Substitutions in a minibinder against a Chitiniphilus thioesterase

Target, a thioesterase from Chitiniphilus (possibly one domain of it): MPRIKIEPPAHVEYSVTLQVRASDLNYGGHLANHALLTLLQEARLGWLASHGLSETGADGHPGIILGDLAVCFASEAFLGEQLAIDVGVAEYTRVAVALRYAVREVATARLVATASTSCVFFDYHSRKVVPVPQSLKSTQSSGTSAASR

Starting minibinder: FPELPPRGLLILIRNGGDVEKLRRYVEKAIEDNFSVIVELIPPPPEHVRLLERHGFRQVSETIYVRERPPR

The predicted pose of the binder on its target:
């Protein structure tokens, strides 16, 4: 177990299962580092979509600019393995959300990776940073509001 | 992307990011004996100087690597 800590999400808000495919492999026959990043993007897009949002935005909703991304690789994944990717919110600021990810192989629960991203809300039409959509904050506040101890 | 060993840390700074956040991750990863890869898009000078001070080498226009020392 690595000592550096990118914690799994404390509260899982969204989960998706994606299979490791042949095009995801490196020369050594296991999931390539860049392919893992693509799988994380798929999970992030799914989380956004579950709130009616997208990366590029649409009428009435902002998009995002992806800021920092950090990944801690814990173990390798192999062709045909099913990976459960859990997504949760670590923090909201006025204009951004910090997401946490945990990637586990389904059959064994083996931790493959943890990750974090920062996503800044951005209106591509006006080209301005905008506040976090209120609909995201409403979902987050249902029992875990900032007013809790 | 250059491949890291199975136990590695990948950090991507796409929009100039907070250099103090990068410092904390890099220093902790080194302390924990990870090999580290950082991608900077674009590569801001202060972030580059931080990486170079910690023994990273540049392997492309945007990618810096520090492999953990051999035992």
């Amino acid at each position: 177990m690595p000592r550096i800590k990118i914690e799994p999400p404390a509260h899982v808000e969204y989960s998706v299962t994606l299979q490791v495919r042949a095009s995801d492999l490196n020369y050594g026959g296991h999931l390539a580092n860049h392919a893992l990043l693509t799988l994380l993007q798929e999970a992030r897009l799914g989380w956004l979509a579950s709130h009616g949002l997208s990366e590029t935005g649409a009428d009435g909703h902002p998009g995002i600019i992806l800021g920092d991304l950090a990944v801690c690789f814990a173990s390798e994944a192999f062709l045909g393995e099913q990976l459960a990717i859990d997504v949760g919110v670590a923090e909201y600021t006025r204009v951004a959300v910090a997401l946490r990810y945990a990637v586990r192989e389904v059959a064994t629960a083996r931790l493959v990776a943890t990750a974090s991203t920062s996503c800044v809300f951005f209106d591509y039409h006006s080209r301005k940073v905008v506040p976090v959509p209120q609909s995201l904050k409403s979902t987050q506040s249902s029992g875990t509001s900032a007013a809790s101890r | 992307f250059p491949e890291l060993p199975p136990r590695g840390l990948l950090i991507l700074i796409r929009n100039g990011g907070d250099v103090e956040k990068l410092r904390r991750y890099v220093e902790k990863a080194i302390e924990d004996n990870f090999s580290v890869i950082v991608e900077l898009i674009p590569p801001p000078p202060e972030h580059v100087r931080l990486l170079e001070r910690h023994g990273f080498r540049q392997v492309s226009e945007t990618i810096y690597v520090r492999e953990r020392p051999p035992r």

All structures and binding effects described here are predicted by computation, and none is measured.

1. Problem: What does L9V, in the binder's first strand, do to binding? Solution: Computed binding stays about the same. Val9 lies against target Ile4, but the starting design has no reliable bound position, so there are no earlier contacts to compare. The parent sequence, meaning the best design so far, is unchanged.

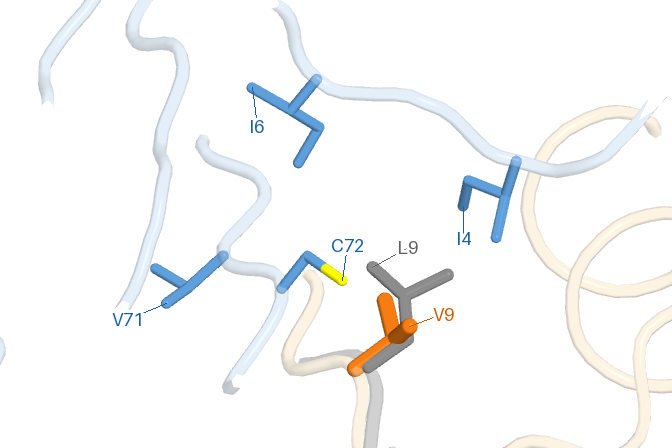
L9V near target Ile4, Ile6, Val71 and Cys72, with the old side chain in gray, the new one in orange and target residues in blue. Only one of the repeated predictions is pictured each time, with dashes for its possible hydrogen bonds; the text counts only contacts that most of the models share.

2. Problem: What is the effect of K28A, in the binder's first helix? Solution: Computed binding goes up sharply. Where the parent could not be placed with confidence, Ala28 now rests against target Arg3 and Ile4. Removing a long, positive side chain may let the helix approach the positive Arg3. This variant becomes the parent sequence.

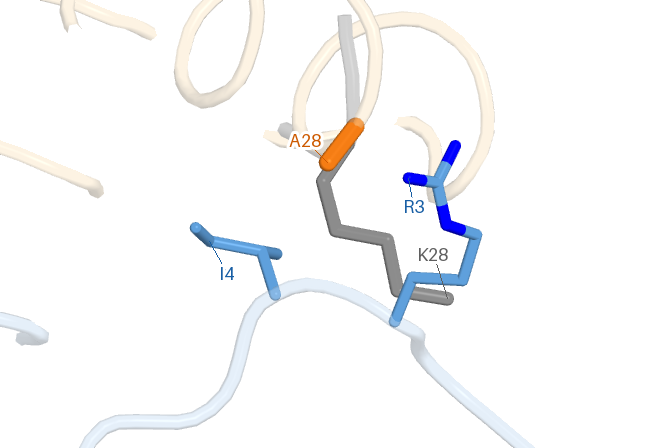
K28A with target Arg3 and Ile4.

3. Problem: How does the strand pair G8V/L12W fare? Solution: It is predicted to weaken binding greatly. Both positions keep their backbone hydrogen bonds, to target Phe73 and Leu69 respectively. Val8 adds contact with Phe73, and Trp12 reaches target Leu66 as well as Leu69, but binder Leu4 leaves Phe73. The extra bulk may crowd the interface, though neither substitution can be blamed alone. Both are dropped.

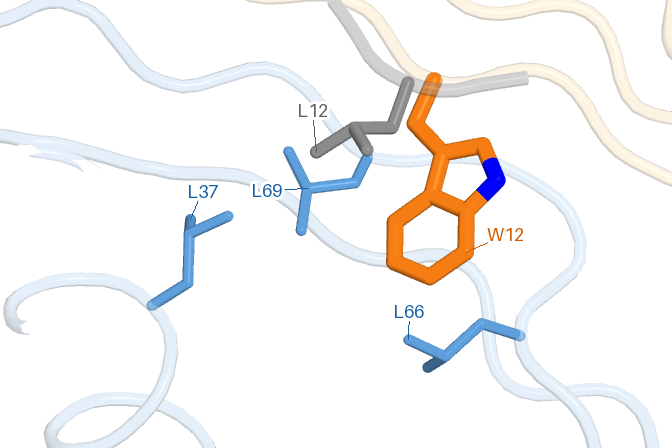
L12W with target Leu37, Leu66 and Leu69.

4. Problem: What follows from F1M/D32N, at the binder's N-terminus and in its first helix? Solution: Computed binding goes down. Met1 grazes target Asn33, where Phe1 had no lasting contact. Asp32 lay against target Pro2, Arg3 and Ile4 and hydrogen-bonded to the backbone of the latter two, whereas Asn32 only brushes Arg3. Binder Glu31 also loses its salt bridge to Arg3. The missing negative charge is a plausible cause, although not isolated here. The parent stays.

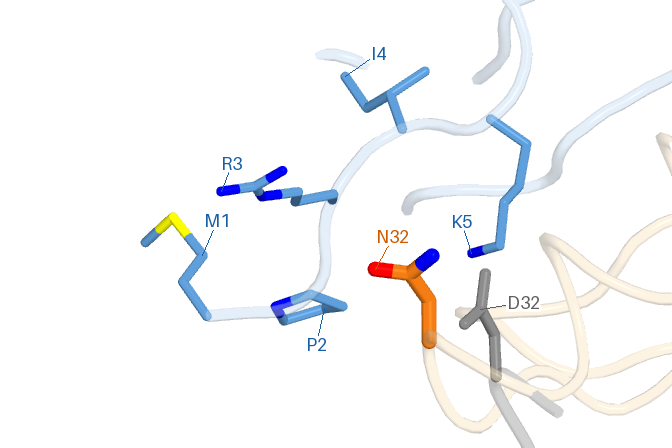
D32N with target Met1 through Lys5.

5. Problem: How does F34L, in a binder loop, compare with the parent? Solution: The substitution is predicted to weaken binding. Phe34 touches target Ile4 and Cys72, while Leu34 holds neither, and binder Asp32 no longer rests against Ile4. Leucine is probably too small to span this hydrophobic patch. Phe34 is retained.

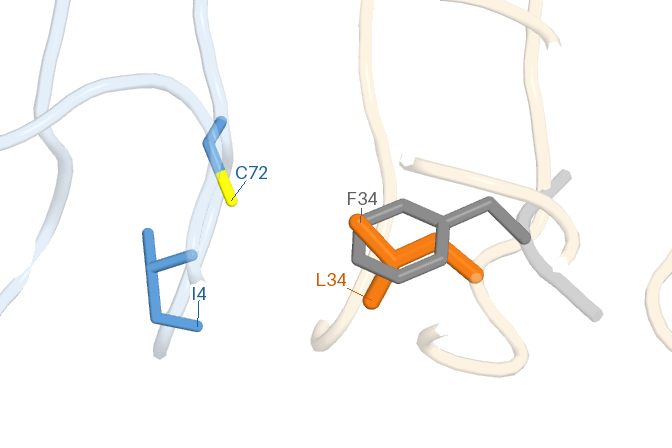
F34L with target Ile4 and Cys72.

6. Problem: What happens with L9I/R14H, both in the binder's first strand? Solution: Computed binding goes down. Ile9 still meets target Ile4, and His14 keeps the backbone hydrogen bond to target Gly67. Elsewhere, binder Pro6, Leu10 and Ala28 lose contact with target Ser75, Phe73 and Arg3, respectively. The contacts do not reveal which substitution is responsible, and neither is kept.

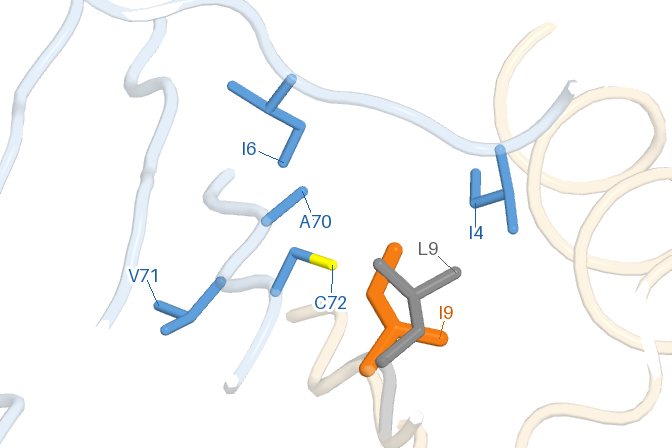
L9I with target Ile4, Ile6, Ala70, Val71 and Cys72.

7. Problem: What does the helix substitution D32I do? Solution: Computed binding goes down steeply. Ile32 still touches target Arg3 and Ile4, but its side chain cannot hydrogen-bond to their backbone as aspartate did. Contact with target Pro2 disappears, as do the salt bridge from binder Glu31 and contacts from binder Tyr25 and Ala28. Together with variant 4, this suggests that a carboxylate here anchors the helix. Asp32 stays.

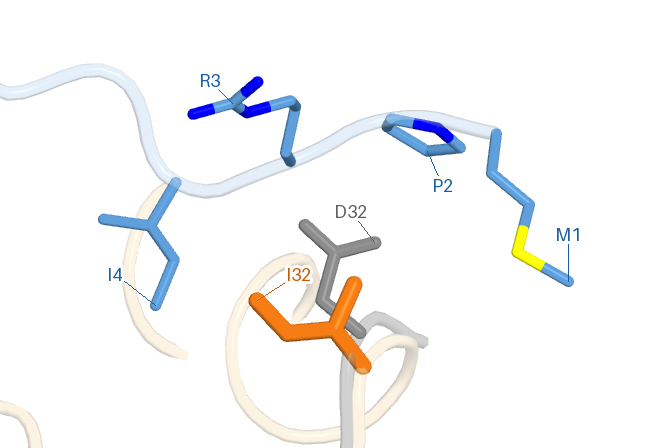
D32I with target Met1, Pro2, Arg3 and Ile4.

8. Problem: How does A29T, in the same helix, affect binding? Solution: It is predicted to weaken binding. Ala29 lightly touches target Ile4, while Thr29 has no consistent partner. Binder Leu9 gains contact with target Cys72, but the Glu31 salt bridge and the Asp32 hydrogen bond to Ile4 are lost. Threonine, branched and less suited to helices, may disturb these neighbors. The variant is set aside.

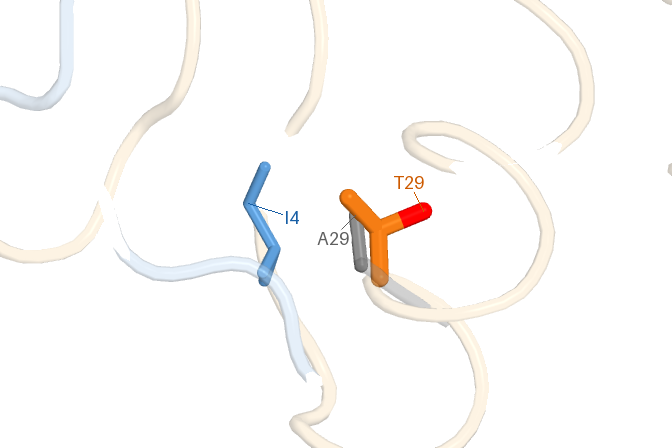
A29T with target Ile4.

9. Problem: What comes of F1M/I11L, at the binder's N-terminus and in its first strand? Solution: Computed binding goes up. Met1 again grazes target Asn33, and Leu11 settles against target Ala70, where Ile11 only skimmed target Leu69. The backbone of binder Arg14 gains a hydrogen bond to target Asp68, while binder Lys21 loses its salt bridge to that residue. Leucine may fit the surface better, but the two effects cannot be separated. Both enter the parent sequence.

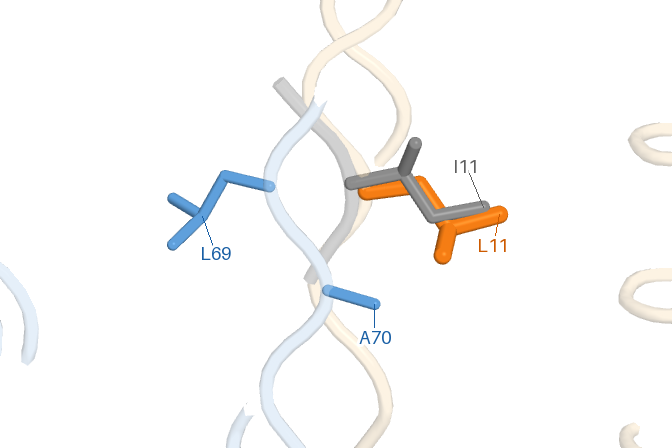
I11L with target Leu69 and Ala70.

10. Problem: What is the result of R14V, at the end of that strand? Solution: The substitution is predicted to strengthen binding greatly. Arg14 lay against target Gly67 and bonded to Asp68 through its backbone, whereas Val14 scarcely meets Asp68. The binder shifts, so that its Leu9, Leu11 and Ile13 pair backbone to backbone with target Phe73, Val71 and Leu69. Binder Glu3 gains contact with target Ala32 and Asn33, while binder Pro2, Leu4 and Pro6 give up earlier contacts. Valine favors strands and may help through this realignment more than through direct contact. This is the new parent.

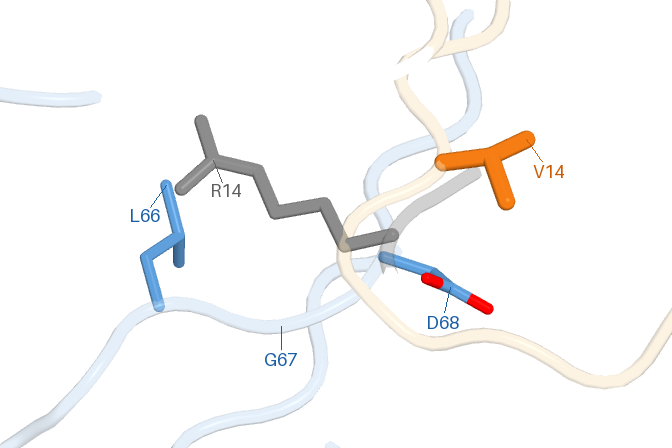
R14V with target Leu66, Gly67 and Asp68.

11. Problem: What does E3L, in the binder's N-terminal loop, change? Solution: Computed binding goes down markedly. Glu3 nestles among target Asn26, Ala32 and Asn33, hydrogen-bonding to Asn26 and the Asn33 backbone. Leu3 keeps only a faint touch on Asn26, and a regained salt bridge between binder Lys21 and target Asp68 does not compensate. This polar site appears to need a hydrogen-bond acceptor, so Glu3 remains.

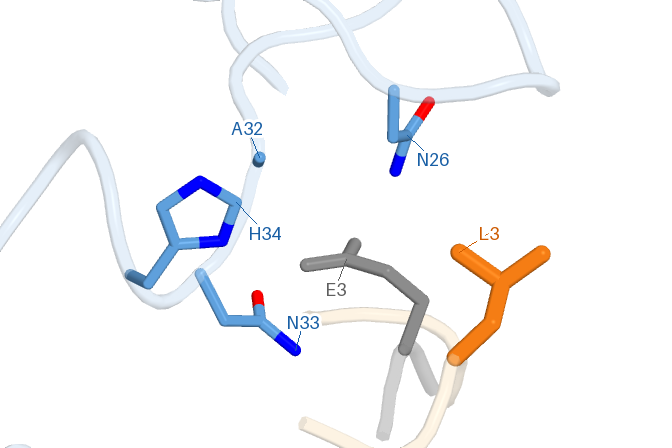
E3L with target Asn26, Ala32, Asn33 and His34.

12. Problem: How does the loop substitution F34I fare? Solution: It is predicted to weaken binding. Ile34 keeps the contact that phenylalanine made with target Ile4 but loses Cys72. As with leucine, a smaller aliphatic side chain seems to lack the ring's reach. The parent is kept.

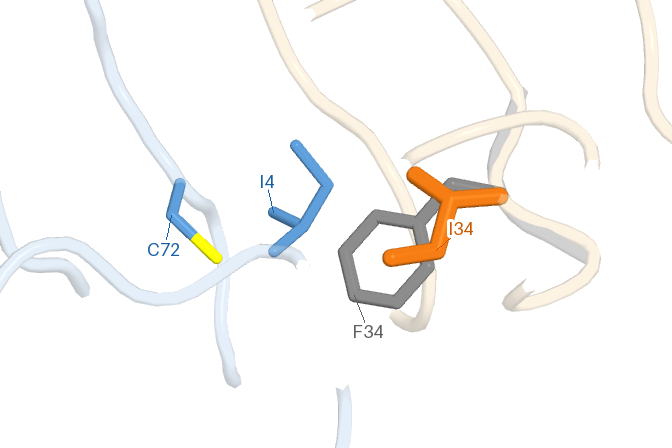
F34I with target Ile4 and Cys72.

13. Problem: What do L4M/L11Q, in the binder's N-terminal loop and first strand, do together? Solution: Computed binding goes down by a wide margin. Met4 loses the backbone hydrogen bond that Leu4 made to target Asn33, and binder Glu3 lets go of Ala32 and Asn33. Gln11 still pairs with the backbone of target Val71 but lacks leucine's contacts with target Leu37 and Phe73. A polar amide probably suits that hydrophobic surface poorly, though either substitution could contribute. Neither is carried forward.

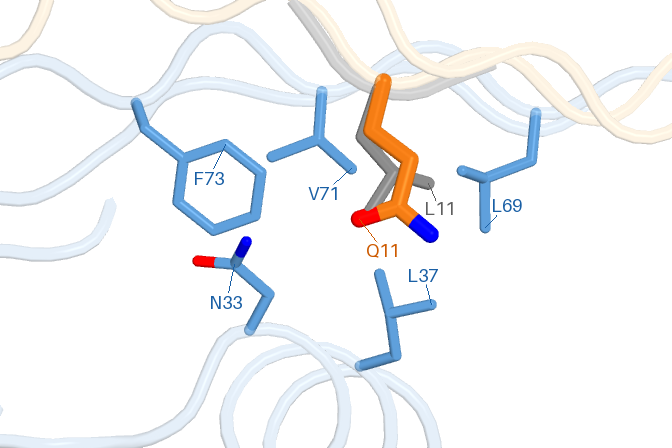
L11Q with target Asn33, Leu37, Leu69, Val71 and Phe73.

14. Problem: What is the effect of L9H in the binder's strand? Solution: Binding is predicted to weaken greatly. Like Leu9, His9 touches target Phe73 and bonds to its backbone, so its own contacts do not explain the result. Binder Glu3, Leu4 and Pro6 lose links to target Ala32, Asn33 and His30, respectively, suggesting that the polar ring unsettles the neighboring loop. Leu9 stays.

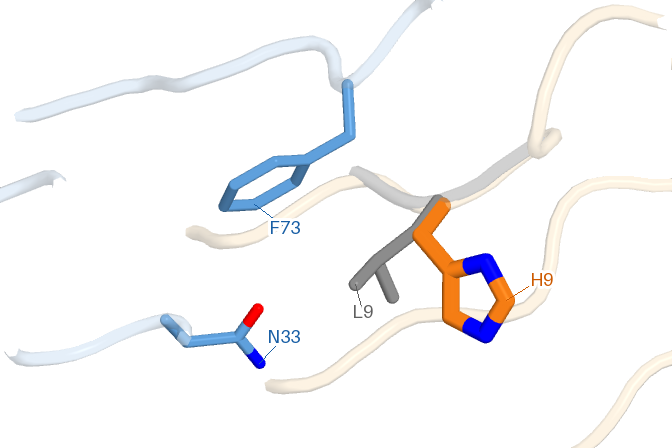
L9H with target Asn33 and Phe73.

15. Problem: How does L12V/K21R, in the binder's first strand and first helix, compare? Solution: Computed binding goes down sharply. Arg21 forms a salt bridge with target Asp68, which Lys21 hardly reached. Leu12 rested on target Ala70, but Val12 instead pairs with Leu69, and binder Gly8 replaces Leu9 as the backbone partner of Phe73. This return to the earlier strand alignment probably explains the loss, although which substitution drives it is unknown. Both are discarded.

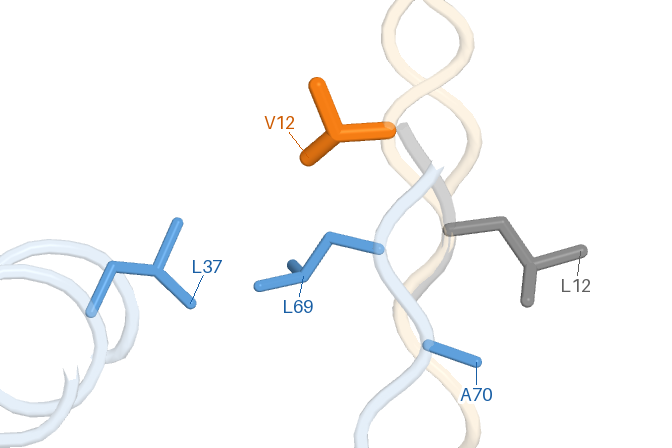
L12V with target Leu37, Leu69 and Ala70.

16. Problem: What happens with L11K/G17A, in the binder's strand and the following loop? Solution: The pair is predicted to weaken binding substantially. Ala17 preserves glycine's backbone hydrogen bond to target Asp68. Lys11 still pairs with target Val71 but, like glutamine, loses Leu37 and Phe73. That lost hydrophobic contact is the likelier cause, though G17A is not tested alone. The parent stands.

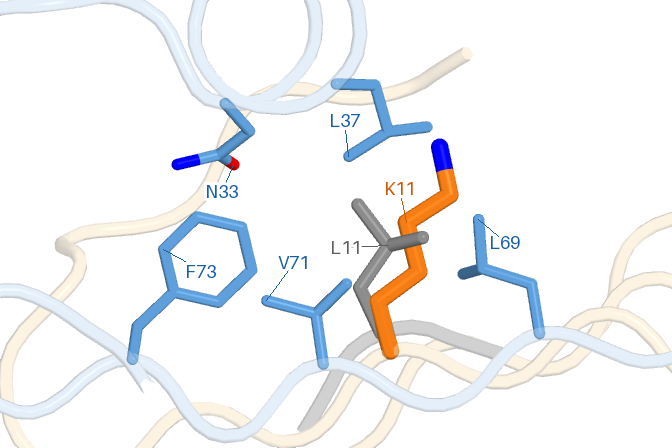
L11K with target Asn33, Leu37, Leu69, Val71 and Phe73.

The best design is variant 10, which carries F1M/I11L/R14V/K28A. It has a confidently modelled interface and far stronger predicted binding than the start.

Final sequence: MPELPPRGLLLLIVNGGDVEKLRRYVEAAIEDNFSVIVELIPPPPEHVRLLERHGFRQVSETIYVRERPPR

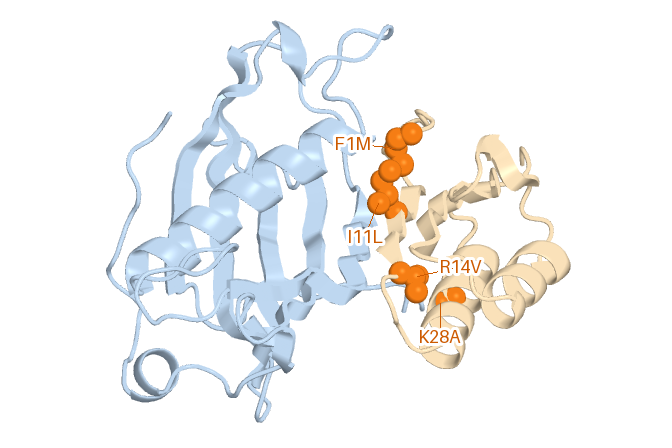
The final complex, with the target in pale blue, the binder in pale orange and side chains that differ from the start as orange spheres.

The predictions favor a binder strand that pairs with target Leu69, Val71 and Phe73 through Ile13, Leu11 and Leu9. They favor hydrophobic side chains along it, notably leucine at position 11 against target Leu37 and Phe73, and valine over arginine at position 14. On one side, binder Glu3 supplies hydrogen-bond acceptors for target Asn26 and Asn33. On the other, the target's N-terminal segment is best met by small residues at binder positions 28 and 29, acidic Glu31 and Asp32, and aromatic Phe34 spanning target Ile4 and Cys72.

The predictions argue against polar residues at binder positions 9 and 11, lysine at 28, a smaller side chain at 34, and removing the carboxylate at 3 or 32. They also discourage changes that restore the earlier strand alignment, even when these add a salt bridge to target Asp68.